This site posed a problem in mixed chemistry. Much of it was nonpolar, made of methionine, isoleucine and proline, but threaded among those side chains were a glutamate, a lysine and loops with backbone groups available for hydrogen bonding. A binder had to cover the greasy parts without stranding the polar ones. The target was a DUF2769 domain-containing protein from Methanomicrobiales, possibly just one domain of it, and the binder was a 122-residue nanobody, numbered here sequentially along its chain. All structures, and every verdict on whether binding rose, fell or held steady, came from computation rather than measurement.

Target sequence: MDKFTEMREKMDKMPAEEKEQAMIKNRSMCICGECPTYSSCMKEKDELLYCLNGKSVCPAVMKGCICPTCPVTGMMGLGKAYYCARGSEQELRGK

Starting nanobody, the first working design: QVQLQESGGGLVQAGGSLRLSCAASGTTLSRNIVGWYRQAPGKEREFVATIRRNGITFYADSVKGRFTISRDNAKNTVYLQMNSLKPEDTAVYYCAVADVSPGDDPDGNVYWGQGTQVTVSS

Folding the sequences together gives this model.
């Protein structure tokens, strides 16, 4: 079982209060806002954590990806890129 | 061309300390996001620590309180101070820089060093 699956199963078992705190911590660690692909549309909508939440509702133009150095993707064992344009880790694994 | 060179690895007894360095050329580390990663034999590479452009740092739970990432902008170098080392910390340690500048190549924004071996004996 890989690290992403272990972490997702752990989060699925969390009480709602603990899950909310984990997501708040994840947002504080997220570097999407510094990514060259992060647009004004994405910033205005306060979008973060595409790797967990899924692709942006904004049009995404691929201008570079920094996800491999993100604390969130690092802690979750995520190795894919351009989640903001393509979908969450879970969605991409289903494809 | 961006190049990263790690140094400072070696053999150390449990409880000891090491300081890793990541010297960069071809990029300015203070304008980018820099991190340390490690990979033990037979395991996936795991996140250790990162430092953002504004100096905010994050650590993996397994190293928090023992490891400190820092940056010397004048030397264009990032460090990982590793204290209270455990056999479980044995791995090849890599630094990586995420270039936050826009680019045309989707794979061209993250650069990795060659790695430095850290071995912690009991």
């Amino acid at each position: 079982m890989d690290k992403f699956t272990e972490m997702r199963e752990k989060m699925d078992k969390m009480p709602a209060e603990e899950k909310e705190q984990a997501m708040i911590k994840n947002r504080s660690m997220c570097i999407c806002g510094e990514c060259p692909t992060y647009s004004s549309c994405m910033k205005e909508k306060d979008e973060l954590l595409y790797c967990l939440n899924g692709k942006s509702v904004c049009p995404a133009v691929m201008k570079g990806c920094i996800c491999p150095t993100c604390p969130v993707t690092g802690m979750m064992g995520l190795g894919k890129a351009y989640y903001c344009a393509r979908g969450s880790e879970q969605e991409l694994r289903g494809k | 061309q961006v190049q990263l060179q790690e140094s400072g690895g070696g053999l150390v007894q449990a409880g000891g300390s090491l300081r890793l360095s990541c010297a960069a050329s071809g990029t300015t580390l203070s304008r980018n996001i820099v991190g340390w990663y490690r990979q033990a034999p037979g395991k996936e590479r795991e996140f250790v620590a990162t430092i953002r452009r504004n100096g905010i740092t994050f650590y993996a739970d397994s190293v928090k309180g023992r490891f400190t990432i820092s940056r010397d902008n004048a030397k264009n170098t990032v460090y990982l101070q590793m204290n209270s080392l455990k056999p479980e910390d044995t791995a090849v340690y890599y630094c990586a820089v995420a270039d936050v500048s826009p680019g045309d190549d989707p794979d061209g924004n993250v650069y990795w060093g060659q790695g430095t071996q850290v071995t912690v004996s009991s």

The first candidate changed R to G at position 52 and F to T at position 58, both in CDR2, and predicted binding was reduced. The binder's R52 had lain against the target's I31, formed a salt bridge with E34 and hydrogen-bonded to the backbone of C30, while F58 had covered the target's S28, M29 and P71. The mutant could not be placed on the target reliably. Shrinking both side chains probably removed too much contact surface, though the blame could not be divided. The pair was dropped.

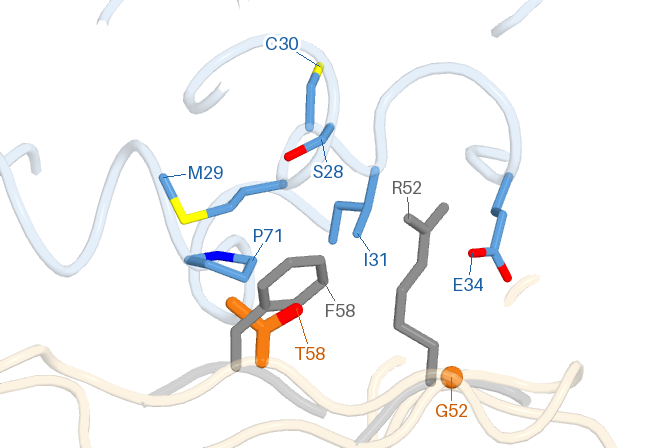
R52G and F58T beside the target's M29, C30, I31, E34 and P71, with old side chains in gray, new ones in orange and target residues in blue. Only one of the repeated predictions is pictured each time, with dashes for its possible hydrogen bonds; some don't hold up in repeat predictions, and the text doesn't count them.

Changing A to T at position 98, in CDR3, was predicted to disfavor binding. Alanine had rested against the target's I66 and T69; threonine kept the I66 contact and hydrogen-bonded to T69. That looked like reasonable chemistry, and the contacts did not explain the loss. The working design kept its alanine.

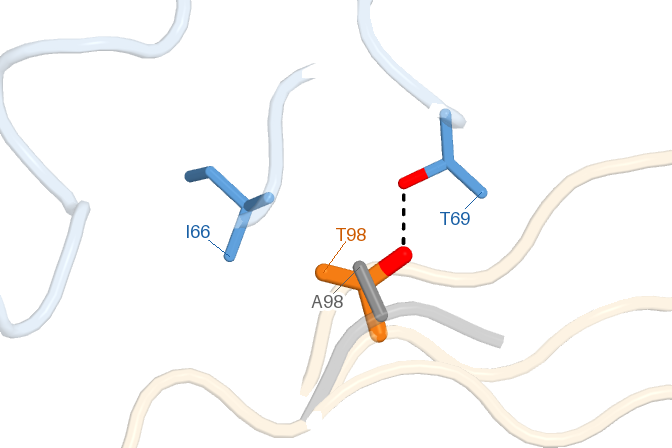
A98T with the target's I66 and T69.

Once A to I at position 96 and G to R at position 103 were introduced in CDR3, the modelled interaction strengthened. Alanine had hardly reached the target's T69, whereas isoleucine fitted against both P68 and T69. Position 103 made the same backbone-to-backbone hydrogen bond with the target's K63 as before.

The surroundings shifted too. The binder's I33 and T50 picked up T69 as Y37 let go of it, P102 reached K63, and R52 lost its bond to C30. Better nonpolar filling by isoleucine was a plausible explanation, but neither mutation was tested alone. Both entered the working design.

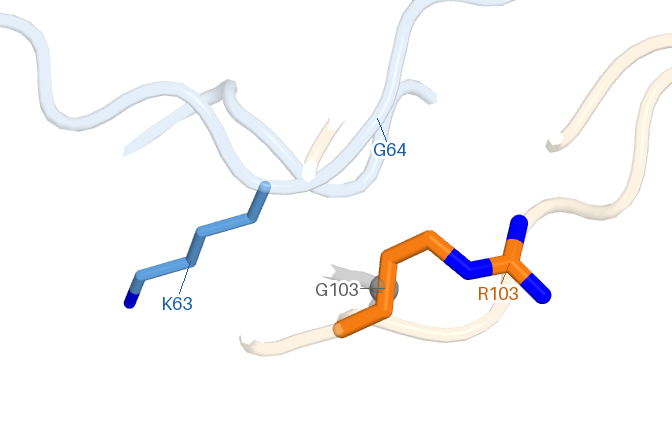
G103R near the target's K63 and G64.

The next candidate, S to I at position 101, came out as a neutral change in the prediction. Both residues only grazed the target's P36 and K63, so the extra hydrocarbon in this part of CDR3 apparently found little to bury itself against. Serine stayed.

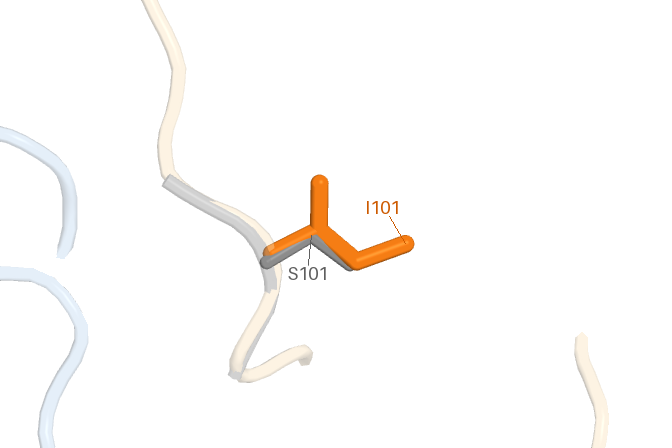
S101I, with no target residue close enough to be drawn.

After P to L at position 106 and N to F at position 109, the binder was expected to hold the target far more loosely than the working design did. In CDR3, P106 had sat against the target's M62 and Y82, with a hydrogen bond from its backbone to Y82; leucine scarcely met either. N109 had lain along the target's G64 and C65 and bonded to the C65 backbone. Phenylalanine touched P36, K63 and G64 instead, but its ring could not supply that bond. With both polar anchors gone, the added nonpolar contact seemed poor compensation, and neither mutation was kept.

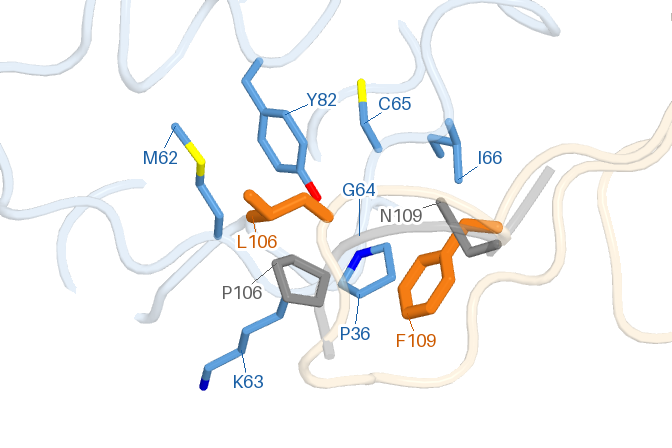
P106L and N109F among the target's P36, M62, K63, G64, C65 and Y82.

With P to A at position 106 alone, computed binding was comparable to that of the working design. Alanine preserved the contacts with the target's M62 and Y82, including the backbone hydrogen bond. The proline ring therefore seemed dispensable so long as a compact residue held the main chain in place. With nothing gained, proline remained.

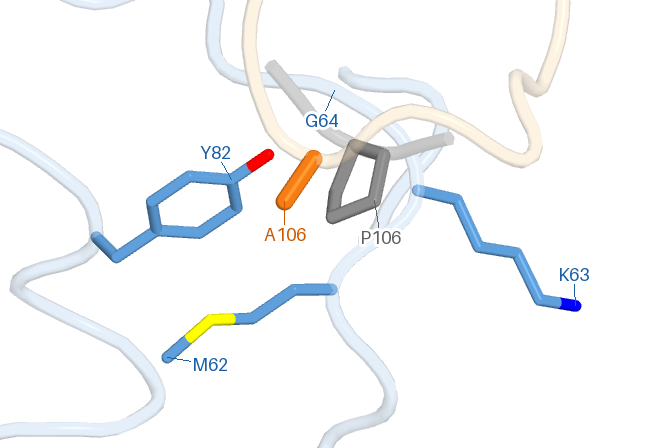
P106A with the target's M62 and Y82.

Changing V to R at position 100 together with N to Y at position 109 worked against predicted binding. Valine had been only marginally engaged, and arginine reached the target's E34 and P36, hydrogen-bonding to the E34 backbone. Tyrosine, however, kept only the G64 contact and lost the bond to C65. Elsewhere the binder's R103 lost its bond to K63, P102 left P36 and P106 left M62. The new contacts apparently came at the expense of the seating of CDR3, and the candidate was set aside.

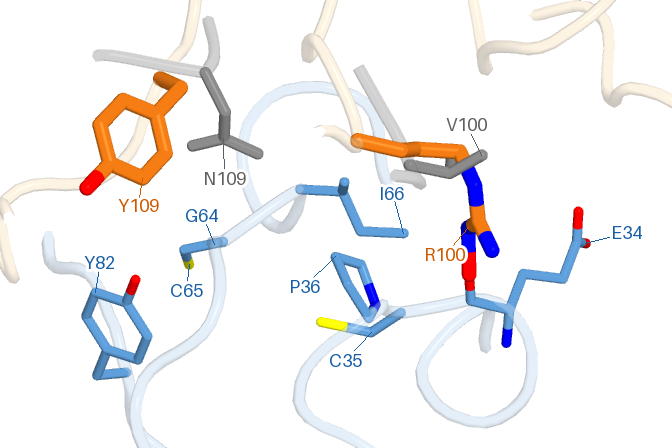
V100R and N109Y near the target's E34, P36, G64, C65 and I66.

When N to L at position 109 was introduced by itself, the modelled interaction weakened. Leucine is close to asparagine in size but has no amide, and it merely brushed the target's C65. The binder's P102 also came away from P36 and K63, although V100 gained I66. All three replacements at 109 had lost the hydrogen bond to the C65 backbone, and this single mutation gave the clearest hint that it mattered. Asparagine was retained.

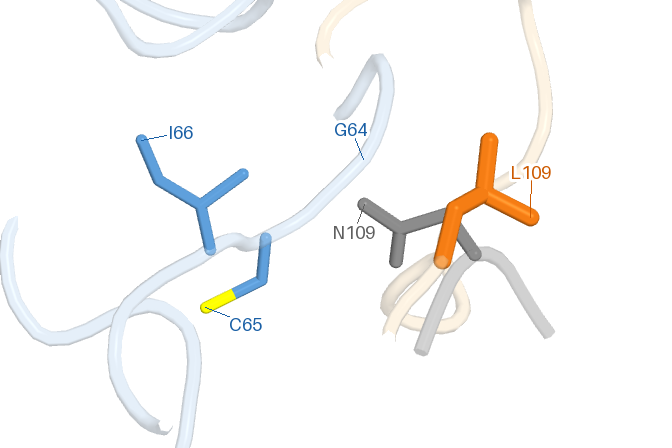
N109L beside the target's G64, C65 and I66.

The mutation of A to L at position 98 was a large predicted setback. Where alanine had fitted against the target's I66 and T69, the leucine variant yielded no trustworthy arrangement of the complex. Most likely the space was too shallow for so long a side chain. It was not carried forward.

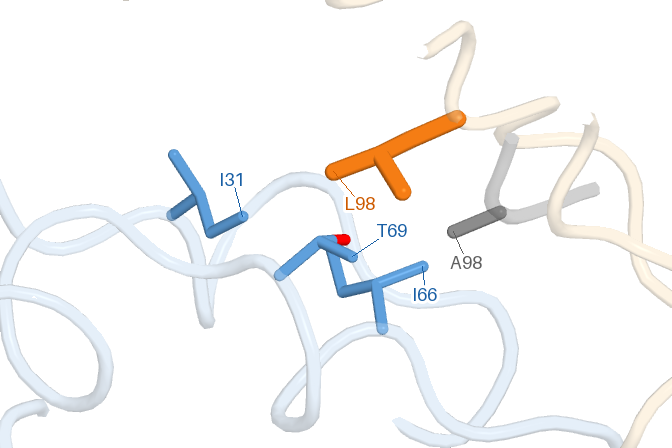
A98L with the target's I31, I66 and T69.

After Y to W at position 59 and A to Y at position 98, the binder's expected hold on the target was far looser. Y59, in CDR2, had made only glancing contact with the target's M75, while A98 lay directly against I66 and T69. Again the binder had no dependable placement. Crowding at 98 would agree with the leucine result, though the tryptophan could not be cleared. Both were discarded.

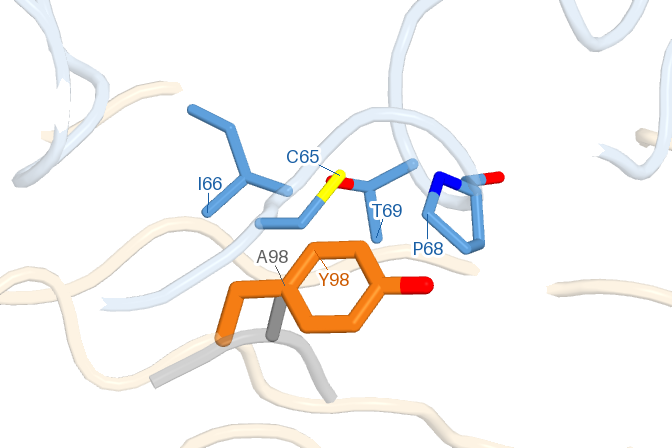
A98Y against the target's C65, I66, P68 and T69.

Replacing R with L at position 52 improved predicted binding. Leucine kept the contact with the target's I31 but gave up the salt bridge to E34, and the binder's I33 also lost touch with E34. No new contact accounted for the gain. One reading was that a nonpolar side chain suited I31 without the cost of stripping water from a charge, while the binder's R53 still paired with E34. L52 joined the working design.

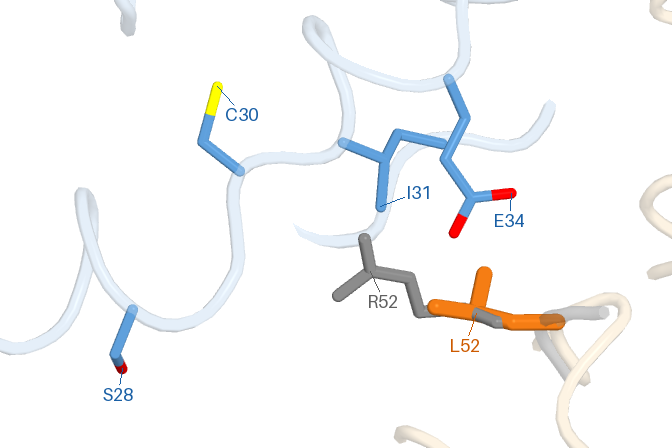
R52L near the target's S28, C30, I31 and E34.

Changing F to Y at position 58 and R to M at position 103 had a neutral influence on computed binding. Tyrosine kept the target's M29 and P71 and added M75, while the binder's framework residue F47 lost P71. Methionine preserved the main-chain bond to K63, as glycine and arginine had, suggesting that the side chain at 103 mattered little for that bond. The working design was unchanged.

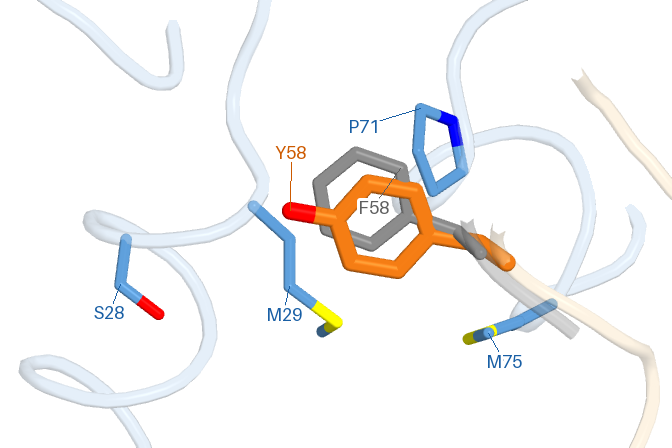
F58Y with the target's S28, M29, P71 and M75.

With P to R at position 102 and P to D at position 106, the modelled interaction weakened. These prolines had rested against the target's P36 and K63, and M62 and Y82, respectively; their charged replacements only skimmed the surface. The binder's D104 took over backbone bonding to Y82, but R103 lost its bond to K63. CDR3 seemed to have shifted, perhaps because charges suited these snug contacts poorly. Both prolines stayed.

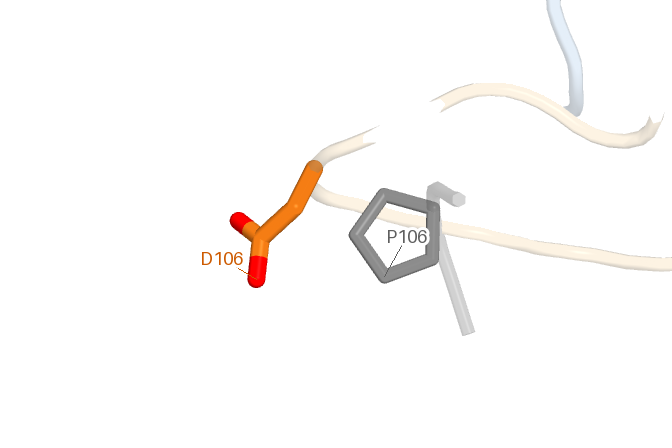
P106D, with the old binder laid onto the new pose and no target residue near enough to be drawn.

Reversing a CDR3 charge, D to R at position 107, proved neutral in the prediction. Aspartate had been at the fringe of the target's Y82, and arginine made no lasting contact. The binder's I33 gained E34 and R103 settled against K63, without evident benefit. The position probably faced mostly solvent, and the mutation was not adopted.

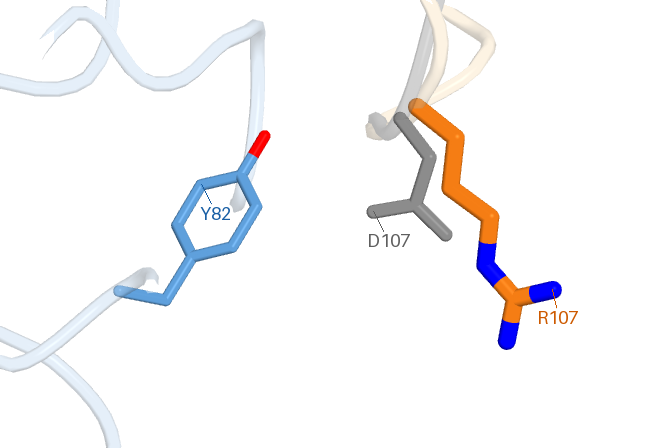
D107R near the target's Y82.

After A to T at position 98 was tried again, now alongside I96, R103 and L52, the binder was predicted to hold the target more tightly. Threonine hydrogen-bonded to the target's T69 as before, but this time it nestled against I66, P68 and T69 together. The binder's I33 gained I66 and L52 gained P71, while F47 lost P71 and V110 lost P68. The intervening mutations had presumably reseated the binder so that a small branched residue fitted, though which of them did so was unclear. T98 entered the working design.

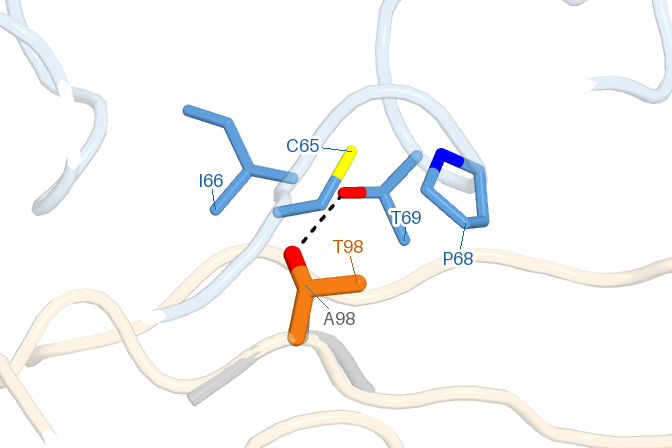
A98T among the target's C65, I66, P68 and T69.

Changing D to G at position 99 sharply reduced predicted binding. Aspartate had only brushed the target's P36 and I66, and glycine still brushed I66. The losses lay further along CDR3, where P102 left P36 and K63, and R103 lost its backbone bond to K63. This suggested that D99 supported the loop's shape, which a flexible glycine could not maintain. Aspartate was kept.

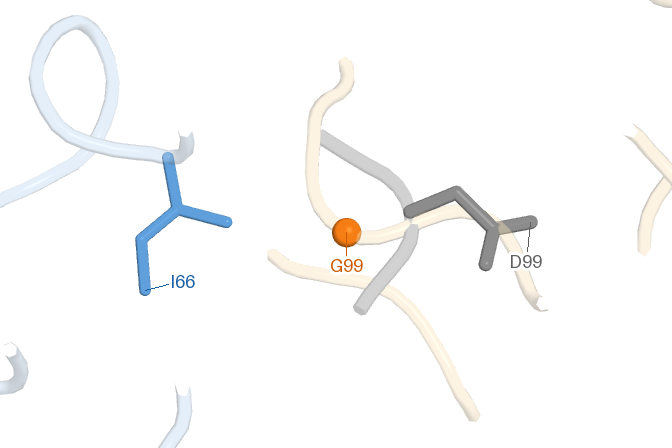
D99G near the target's I66.

Changing V to I at position 110, in CDR3, neither favored nor disfavored modelled binding. Valine lay just within reach of the target's C65, and isoleucine added only a faint touch of P68, apparently too little to matter. Valine remained.

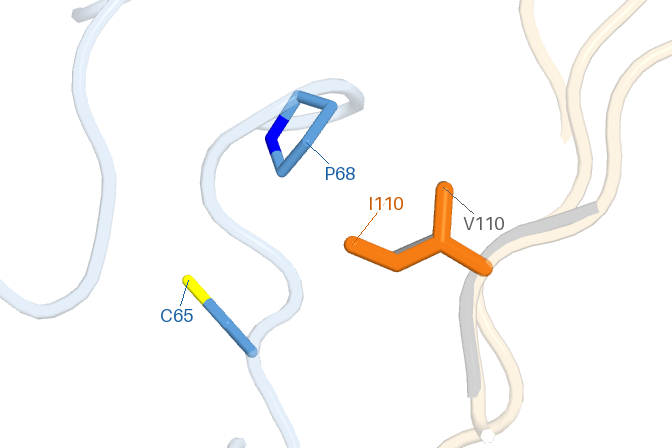
V110I with the target's C65 and P68.

The best design thus carried four mutations: R to L at position 52, A to I at 96, A to T at 98 and G to R at 103. Its predicted binding was far better than that of the starting nanobody, and its interface was modelled with confidence.

Final sequence: QVQLQESGGGLVQAGGSLRLSCAASGTTLSRNIVGWYRQAPGKEREFVATILRNGITFYADSVKGRFTISRDNAKNTVYLQMNSLKPEDTAVYYCIVTDVSPRDDPDGNVYWGQGTQVTVSS

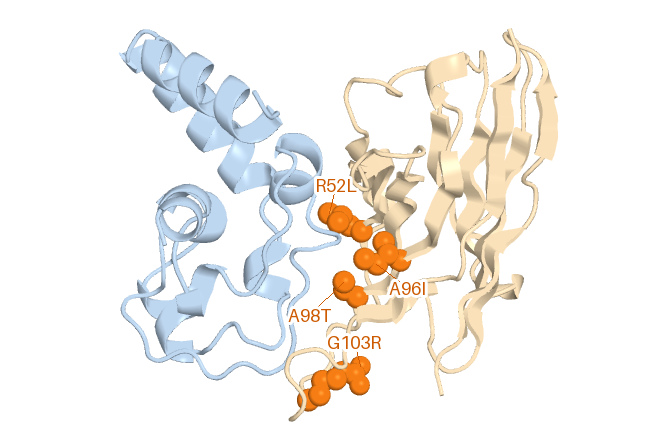
The final complex, with the target in pale blue, the binder in pale orange and the side chains that differ from the start as orange spheres.

Taken together, the predictions favored close, mostly nonpolar coverage of the target's I66, P68 and T69 by the binder's I33, I96 and a small residue at 98, where threonine helped only in the later background. They favored leucine at 52 against the target's I31 and P71, with an aromatic ring at 58 over M29, P71 and M75, and F47 beside G74 and M75. On the polar side, the binder's R53 paired with E34, while Y37 and T50 bonded to the backbone of P68 and T69.

Along the target's M62 to C65 and Y82, the predictions favored a well-seated CDR3: asparagine at 109, proline at 102, proline or alanine at 106, aspartate at 99, and the main chain of 103 bonded to K63. They disfavored bulk at 98, loss of the amide at 109, glycine at 99, shrinking 52 and 58 together, and charging 102 and 106 together. Substitutions at the peripheral positions 101, 107 and 110 offered no predicted gain.